How can an antibody grip a surface that offers few charges to pair with? This site on superoxide dismutase from Rodentibacter trehalosifermentans is largely helix and loop, with prolines, alanines, leucines and a tyrosine alongside a handful of polar side chains. The structures and outcomes described here all come from computational prediction, and no binding has been measured.

The target sequence is: MRILVLDVPREGVTPADYAPHLLNEIKHGWALLKSDIIREIYMRQDHPGVVVIVEAESVEKAKEICDDFPLCKAGLIDFQYIPFSNYLFVEQLFKDEHKA

The starting antibody Fv is: VH: EVQLVESGGGLVQPGGSLRLSCAASEILDDTHLYRWVRQAPGKGLEWVSDILGFNMTAYADSVKGRFSISRDNSKNTMYLQMSDLRAEDTAVYYCARPEITEDDIFEVWGQGTTVTVSS VL: DIQMTQSPASLSASVGDRVTISCQASQDIGKKLNWYQHKPGRAPKLLIFDATKLYTGVPSRFSGSGSGTHFTLTISSLQPEDIATYYCLQVKADPFTFGGGTKVEIK

Structure prediction before any mutation:
Amino acid sequence: MRILVLDVPREGVTPADYAPHLLNEIKHGWALLKSDIIREIYMRQDHPGVVVIVEAESVEKAKEICDDFPLCKAGLIDFQYIPFSNYLFVEQLFKDEHKA
Amino acid sequence: EVQLVESGGGLVQPGGSLRLSCAASEILDDTHLYRWVRQAPGKGLEWVSDILGFNMTAYADSVKGRFSISRDNSKNTMYLQMSDLRAEDTAVYYCARPEITEDDIFEVWGQGTTVTVSS
Amino acid sequence: DIQMTQSPASLSASVGDRVTISCQASQDIGKKLNWYQHKPGRAPKLLIFDATKLYTGVPSRFSGSGSGTHFTLTISSLQPEDIATYYCLQVKADPFTFGGGTKVEIK
């Protein structure tokens, strides 16, 4: 299944807290991209953080994968997990009764 | 070795604005923290602001809402935009790159630029 | 905000004396404390980081100790070039805060 993974802001975490871990965080994300464990990774624009798409058996497996990120292991970030699928309502466009 | 040079200090009236620059001798590193620290005449050192990466920023309470830290990697320069300046903002302003890892620390400072807020 | 209280505010000592400067945090900061030397007209200079670790190129007569809320900087044998103001800085939580400084002079 596909799972959307979003940073959850932690109270009181600062740029100086992130700085020692940031290079290793980047390397870890790249390794997961190269191995197709992470399908896509993007920078959030509403606050500092990432949007990640993971292919996993379950939310629990996705959590096991993402807990291994250096910033998460350091206790500086948490993640929210949202499983998702195709927009199935588009199938209505292929019914003859909806064709104009 | 990275070298940092501050500029843009000067005399400004209360309520005015000023932009400080911190020019680096090499390309700014998105994985390193950059910092502003100031010292008012006859006073101690005061941390002002940090920036990491694109826009991970932090500010001292005394400057929140009035100062904005930013960077322009195409110019290898960090900025401190100061607005609504007050007499208590009169200080020497230093920029710094504290490099902090578990194994080592390298810290680079500029020589400072002076801001005077006076009527 | 975490308040840092340094003592003494100033001191005067002879060359060769052992000098101790203290810094008190208003809450537990673990070892997230740095010590700086600042001479007028120059940039601050890092001496000690993580409360106890000597920064590269700093003379071994400088040492730091402590954790939690009480910290000390020690100069084992004061030299003429050590005339400066010394600051602690907590780096545990924003806003980062300096102590008020300790001015060290030679008698």
């Amino acid at each position: 299944m596909r799972i959307l993974v979003l940073d959850v802001p932690r109270e009181g975490v600062t740029p100086a807290d992130y700085a020692p871990h940031l290079l290793n965080e980047i390397k870890h994300g790249w390794a997961l991209l190269k191995s197709d464990i992470i399908r896509e990774i993007y920078m959030r624009q509403d606050h500092p953080g990432v949007v990640v798409i993971v292919e996993a058996e379950s939310v629990e497996k996705a959590k096991e994968i993402c807990d291994d990120f250096p910033l998460c292991k350091a206790g500086l970030i948490d993640f929210q997990y949202i499983p998702f699928s195709n927009y199935l309502f588009v199938e209505q466009l292929f019914k003859d009764e909806h064709k104009a | 070795e990275v070298q940092l040079v501050e500029s843009g200090g000067g005399l400004v009236q209360p309520g005015g604005s000023l932009r400080l620059s911190c020019a680096a001798s090499e390309i700014l590193d998105d994985t390193h923290l950059y910092r502003w620290v100031r010292q008012a005449p006859g006073k101690g050192l005061e941390w002002v602001s940090d920036i990491l990466g694109f826009n991970m920023t932090a500010y001292a309470d005394s400057v929140k809402g009035r100062f904005s830290i930013s960077r322009d990697n195409s110019k290898n320069t960090m900025y401190l935009q100061m607005s609504d300046l007050r007499a208590e903002d009169t200080a020497v302003y230093y920029c710094a790159r504290p490099e902090i890892t578990e194994d080592d620390i390298f810290e680079v400072w500029g020589q400072g630029t002076t801001v005077t807020v006076s009527s | 905000d975490i308040q840092m209280t340094q003592s003494p505010a100033s001191l005067s000592a002879s060359v060769g004396d052992r000098v101790t400067i203290s810094c008190q945090a208003s809450q537990d900061i673990g070892k997230k404390l740095n010590w700086y030397q600042h001479k007028p007209g120059r940039a601050p200079k890092l001496l000690i980081f993580d409360a106890t670790k000597l920064y590269t190129g700093v003379p071994s007569r400088f040492s730091g100790s402590g954790s939690g809320t009480h910290f000390t900087l020690t100069i084992s044998s004061l030299q003429p070039e050590d005339i400066a103001t010394y600051y602690c800085l907590q780096v545990k939580a924003d806003p980062f805060t300096f102590g008020g400084g300790t001015k060290v002079e030679i008698k």

Numbering runs sequentially along each chain. Antibody residues are marked heavy or light, and all others belong to the target. Each trial is compared with the working design, the best so far, which is replaced only when a variant ranks higher.

## Trial 1: heavy Asp50

Heavy Asp50 only grazes the target's Pro15 and Ala16, so what happens when heavy Asp50Leu removes its charge? The variant ranks far lower, and the prediction cannot place it reliably. No contacts are available to explain this, though the aspartate may support the antibody's own loop structure.

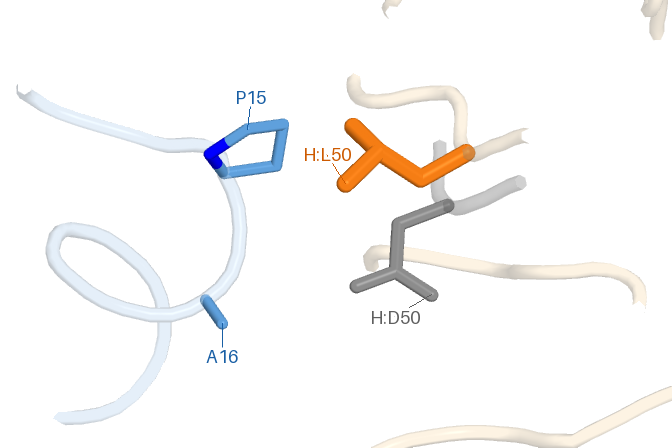
Heavy Asp50Leu is overlaid on the earlier pose near Pro15 and Ala16, with the old side chain gray, the new one orange and target residues blue. The close-ups each come from a single predicted structure, whose polar contacts are dashed; the discussion ignores those that don't recur across predictions.

## Trial 2: light Phe96

Light Phe96 rests against Ala16. Can the ring brought by light Phe96His do the same job? This design ranks far lower, with no dependable placement on the target. A smaller, polar ring may be a poor neighbor for alanine's methyl group.

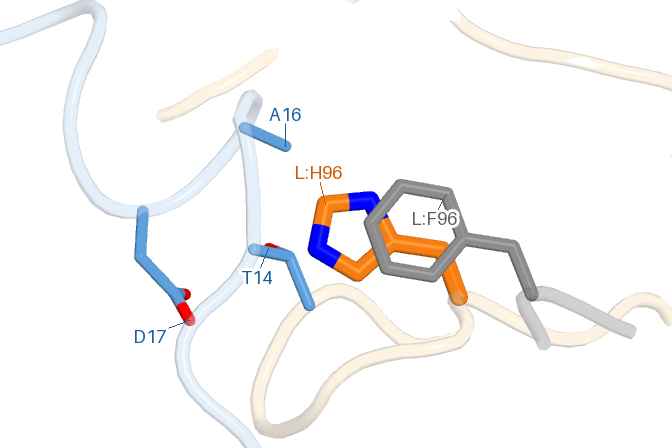
Light Phe96His is overlaid on the earlier pose beside Thr14, Ala16 and Asp17.

## Trial 3: heavy Asn55

What does heavy Asn55Gly do by deleting a side chain that just brushes Pro48? The ranking hardly moves. Glycine keeps the same faint contact, suggesting that the amide contributes little in this design.

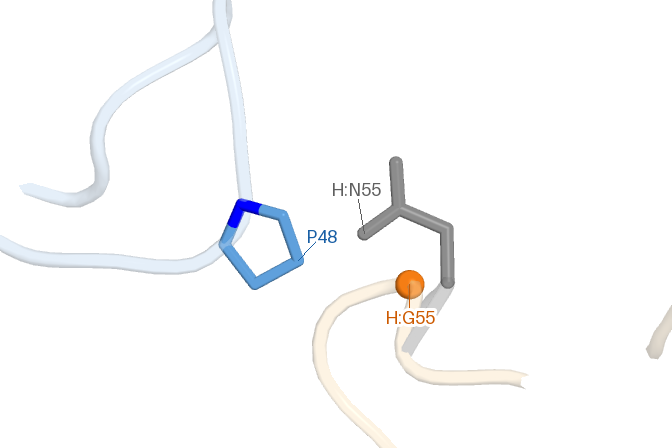
Heavy Asn55Gly is shown near Pro48.

## Trial 4: heavy Thr57

Heavy Thr57 scarcely reaches Pro15, so does the larger side chain of heavy Thr57Tyr matter? The two designs rank about level. Tyrosine makes no more of Pro15 than threonine does, so its extra bulk probably lies outside the interface.

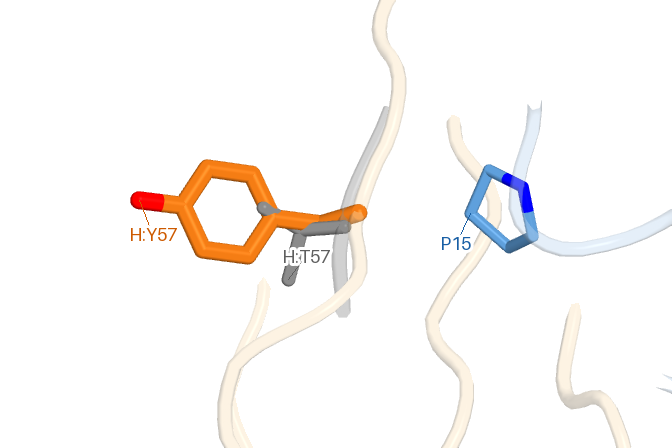
Heavy Thr57Tyr is shown near Pro15.

## Trial 5: heavy Thr31 and light Asp94

Heavy Thr31 skims Ala19, Leu22 and Ile26, while light Asp94 lies against Thr14. How do heavy Thr31Asn and light Asp94Glu fare together? They rank lower. The asparagine settles against Leu22 and the glutamate stays on Thr14, so the contacts reveal neither the cause nor the substitution responsible.

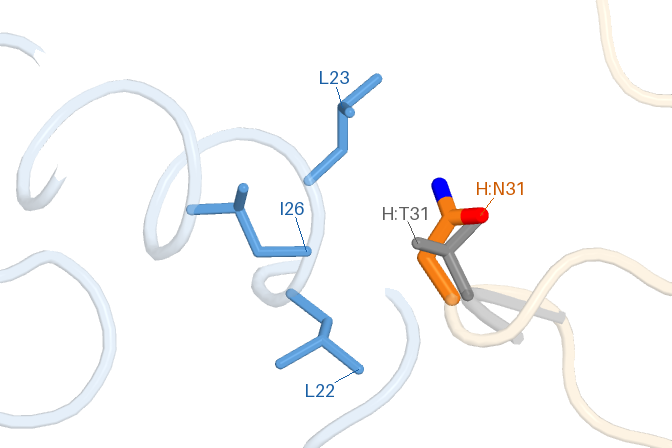
Heavy Thr31Asn appears with Leu22, Leu23 and Ile26.

## Trial 6: heavy Met56 and light Asp94

Heavy Met56 meets Pro15, Tyr18 and Pro48, and light Asp94 meets Thr14. What comes of heavy Met56Phe with light Asp94Leu? The pair ranks higher and enters the working design.

The phenylalanine keeps methionine's partners and adds Thr14, which the new leucine and now light Phe96 also touch. A flat aromatic ring plausibly suits the proline and tyrosine rings, while leucine can cover threonine's methyl group without burying a charge. This trial cannot divide the credit between them.

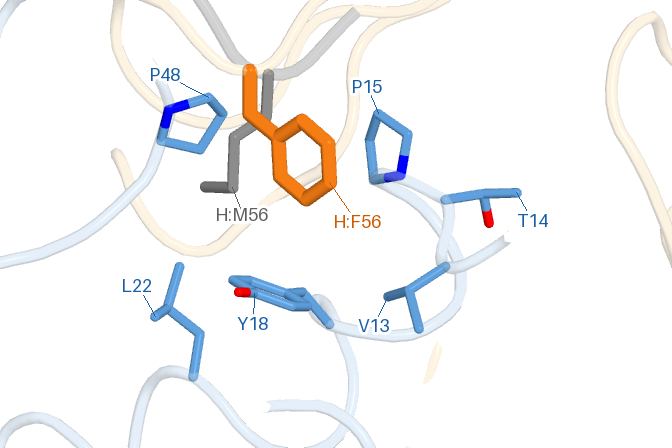
Heavy Met56Phe appears with Thr14, Pro15, Tyr18 and Pro48.

## Trial 7: heavy Leu33 and Thr57

Heavy Leu33 sits against Pro15 and Ala16, and heavy Thr57 grazes Pro15. Where do heavy Leu33Ile and heavy Thr57Lys leave the design? It ranks lower. Both positions keep their contacts and heavy Thr101 gains Pro20, but light Phe96 loses Ala16. Either the altered branching or the added charge could be unfavorable.

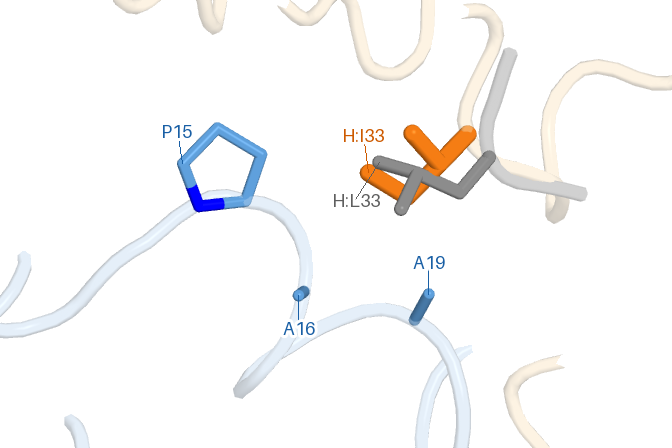
Heavy Leu33Ile is drawn beside Pro15, Ala16 and Ala19.

## Trial 8: heavy Asp30 and Leu52

Heavy Asp30 just reaches Leu22, whereas heavy Leu52 nestles among Pro15, Tyr18, Ala19 and Leu22. What if heavy Asp30Trp and heavy Leu52His put rings at both positions? The result ranks far lower and yields no trustworthy complex. Burying polar histidine among those hydrophobic groups is a plausible cause, although the bulky tryptophan cannot be excluded.

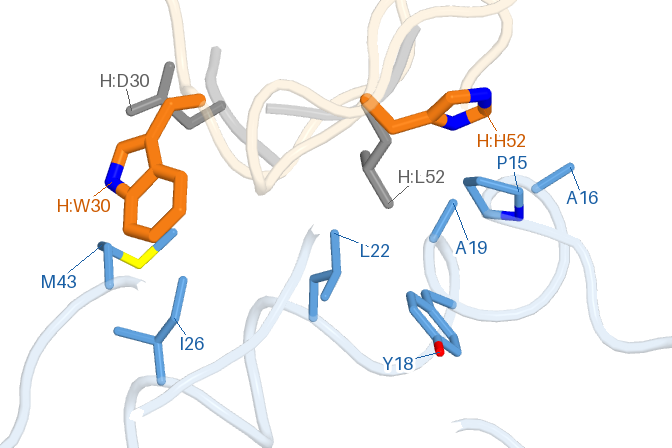
Heavy Leu52His and heavy Asp30Trp are overlaid on the earlier pose with Pro15, Tyr18, Ala19 and Leu22.

## Trial 9: heavy Thr31 and Phe56

Heavy Thr31 now touches Leu23, and heavy Phe56 covers Thr14, Pro15, Tyr18 and Pro48. How does the design respond to heavy Thr31Asp with heavy Phe56Pro? It ranks far lower, and its position on the target becomes uncertain. Proline removes the aromatic surface and restricts the backbone, while aspartate brings charge near a leucine. Either might account for the fall.

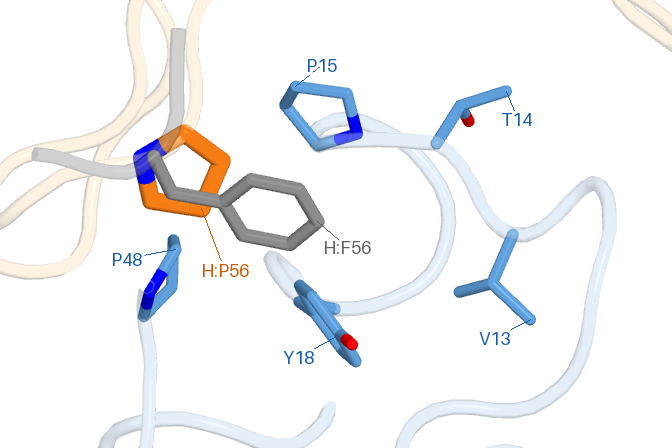
Heavy Phe56Pro is overlaid on the earlier pose with Thr14, Pro15, Tyr18 and Pro48.

## Trial 10: heavy Thr101 and light Phe96

Heavy Thr101 brushes Pro20, and light Phe96 contacts Thr14 and Ala16. Do heavy Thr101Arg and light Phe96Tyr shift the ranking? It stays about the same. Arginine remains at the margin of Pro20, while tyrosine trades the old packing for a hydrogen bond to Thr14, possibly an even exchange.

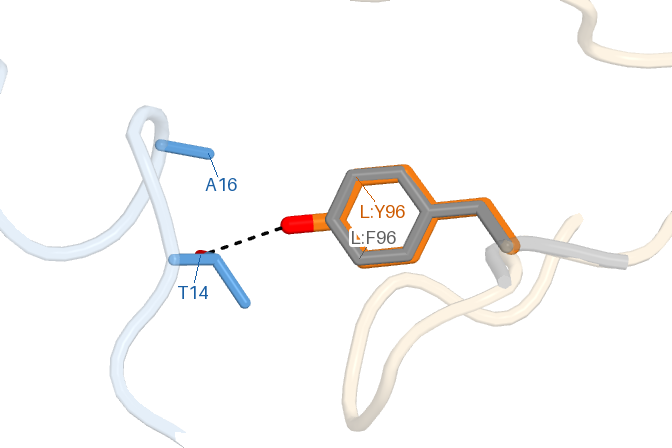
Light Phe96Tyr is shown with Thr14 and Ala16.

## Trial 11: heavy Asn55

In the working design, heavy Asn55 forms a hydrogen bond to the backbone of Arg44. What follows from heavy Asn55Leu? The rank is essentially unchanged. Leucine's side chain cannot make that bond but leans on Gln45, which may compensate.

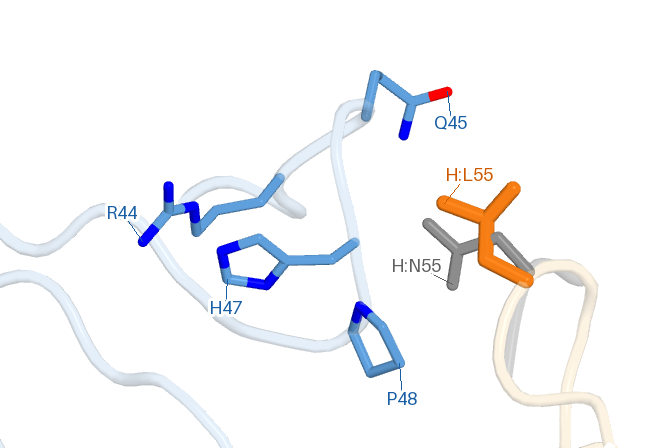
Heavy Asn55Leu is shown with Arg44, Gln45, His47 and Pro48.

## Trial 12: heavy Phe56

What happens when heavy Phe56Ala trims away the ring that spans Thr14, Pro15, Tyr18 and Pro48? The variant ranks lower. Alanine still reaches the prolines but loses Thr14 and Tyr18. Since nothing else is substituted, this supports the inference that the ring's broad coverage is useful.

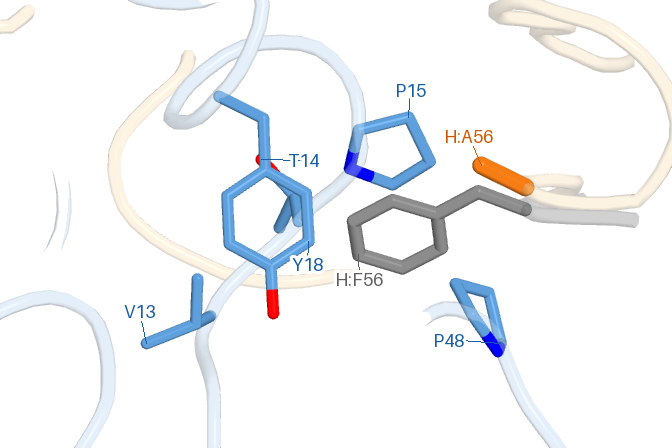
Heavy Phe56Ala appears beside Thr14, Pro15, Tyr18 and Pro48.

## Trial 13: heavy Leu52

Heavy Leu52 touches Pro15, Tyr18, Ala19 and Leu22. Does moving its branch point, through heavy Leu52Ile, make a difference? This variant ranks higher and becomes the working design. Isoleucine keeps the same partners, while heavy Asp50 closes onto Pro15 and light Phe96 loses Ala16. Branching nearer the backbone may fit this helical surface more snugly while preserving the hydrophobic character.

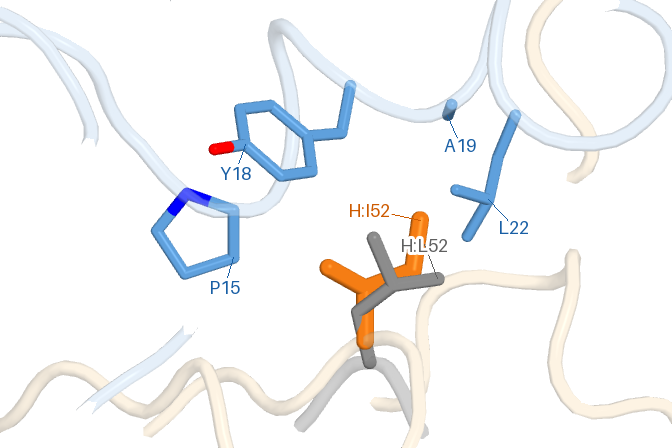
Heavy Leu52Ile appears among Pro15, Tyr18, Ala19 and Leu22.

## Trial 14: heavy Asn55

With heavy Asn55 still bonded to the Arg44 backbone, how does heavy Asn55Phe compare? It ranks lower, even though the ring lies against Met43 and Gln45. Leucine gives up the same bond without penalty in trial 11, so the ring's bulk or shape is the likelier problem.

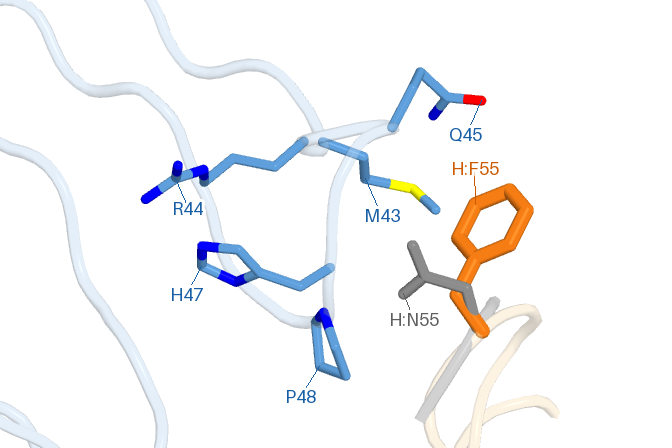
Heavy Asn55Phe is drawn with Met43, Arg44 and Gln45.

## Trial 15: heavy Asp30

Heavy Asp30 has only a glancing contact with Leu22. What is the effect of heavy Asp30Tyr? The design ranks higher, and the substitution is kept. Tyrosine is just as marginal against Leu22, although light Phe96 regains Ala16. The local contacts do not explain the gain, which may arise indirectly from removing a charge or adjusting the loop.

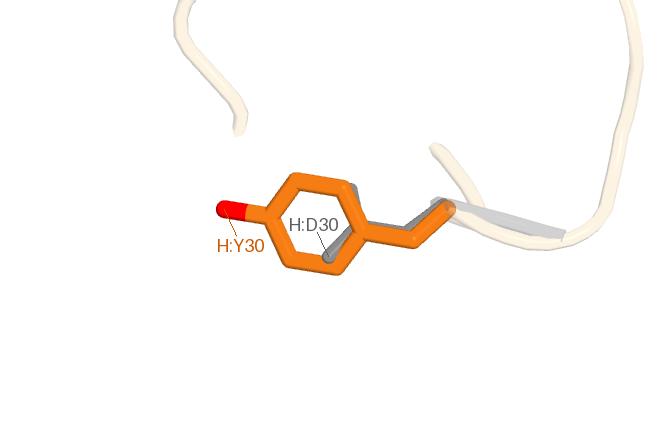
Heavy Asp30Tyr is shown with no target residue close enough to draw.

## Trial 16: heavy Leu33 and Asn55

Heavy Leu33 contacts Pro15 and Ala16, and heavy Asn55 bonds to the Arg44 backbone. What do heavy Leu33Ile and heavy Asn55Glu do together? They rank far lower. Isoleucine adds Ala19, while glutamate loses the bond and only skims Pro48. An unpartnered charge may be costly, but heavy Leu33Ile also features in the decline of trial 7, so either substitution could contribute.

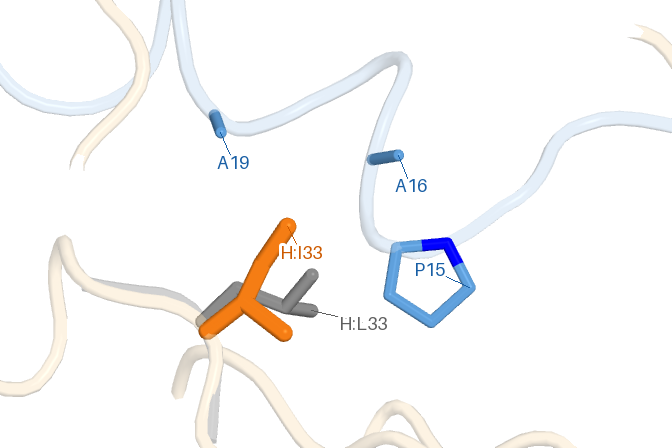
Heavy Leu33Ile is shown with Pro15, Ala16 and Ala19.

## Trial 17: heavy Phe54 and light Phe96

Heavy Phe54 lies on Met43 and Gln45, and light Phe96 on Thr14 and Ala16. What if heavy Phe54Leu and light Phe96Leu replace both rings? The ranking holds roughly steady. Heavy Leu54 retains only Met43, and light Leu96 makes no lasting target contact. Neither ring appears essential here when a hydrophobic residue takes its place.

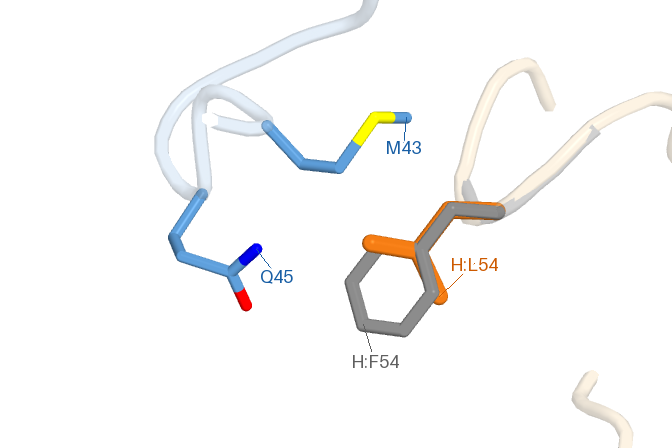
Heavy Phe54Leu appears with Met43 and Gln45.

## Trial 18: heavy Ile52 and Phe56

Heavy Ile52 touches Pro15, Tyr18, Ala19 and Leu22, while heavy Phe56 now spans Pro9, Val13, Thr14, Pro15, Tyr18 and Pro48. What happens when heavy Ile52Leu and heavy Phe56Met restore the original residues? The variant ranks far lower.

Leucine keeps the same partners, but methionine gives up Pro9, Val13 and Thr14 while picking up Leu22. Heavy Asp50 also loses Pro15, and heavy Ile100 loses Ala19. Together, the isoleucine and phenylalanine probably help seat the surrounding interface.

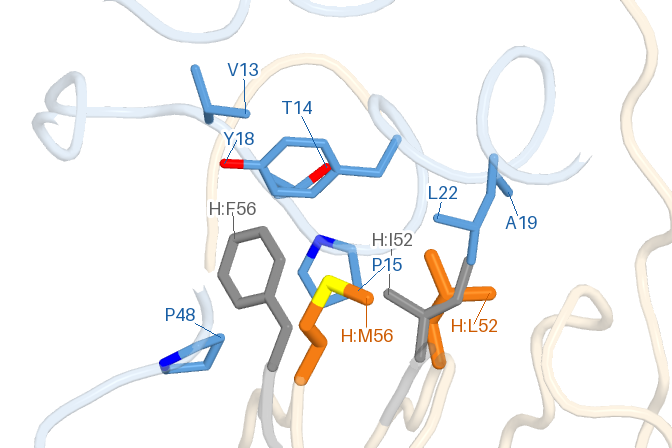
Heavy Phe56Met and heavy Ile52Leu appear with Val13, Thr14, Pro15, Tyr18, Ala19, Leu22 and Pro48.

## What the predictions favor

The best design overall is the one from trial 15, which ranks far higher than the start and has a confidently predicted interface. It carries heavy Asp30Tyr, heavy Leu52Ile, heavy Met56Phe and light Asp94Leu.

Its sequence is: VH: EVQLVESGGGLVQPGGSLRLSCAASEILDYTHLYRWVRQAPGKGLEWVSDIIGFNFTAYADSVKGRFSISRDNSKNTMYLQMSDLRAEDTAVYYCARPEITEDDIFEVWGQGTTVTVSS VL: DIQMTQSPASLSASVGDRVTISCQASQDIGKKLNWYQHKPGRAPKLLIFDATKLYTGVPSRFSGSGSGTHFTLTISSLQPEDIATYYCLQVKALPFTFGGGTKVEIK

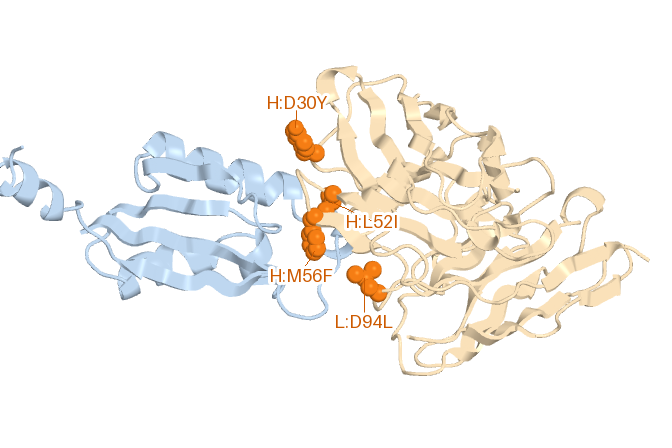
The whole final complex shows the target in pale blue and the antibody in pale orange, with side chains that differ from the start as orange spheres.

The predictions favor closely fitted hydrophobic side chains around the target's Pro15 and Tyr18, supplied mainly by the second heavy-chain binding loop. Isoleucine is preferred at heavy 52 and a broad aromatic ring at heavy 56. Heavy Leu33, heavy Ala58 and heavy Ile100 extend this surface, and heavy Thr31 meets Leu22 and Leu23. Light Leu94 covers Thr14, though its separate benefit is untested.

The edges allow more freedom. Heavy 54 accepts phenylalanine or leucine, light 96 accepts those or tyrosine, and heavy 55 accepts leucine in place of its hydrogen-bonding asparagine. Tyrosine is favored over aspartate at heavy 30 despite little direct contact.

More hydrophobicity is not favored everywhere, since leucine at heavy 50 and phenylalanine at heavy 55 both lower the rank. The predictions also argue against shrinking heavy 56 or placing histidine at light 96. On the weaker evidence of paired substitutions, they discourage histidine at heavy 52, isoleucine at heavy 33, glutamate at heavy 55, and asparagine or aspartate at heavy 31.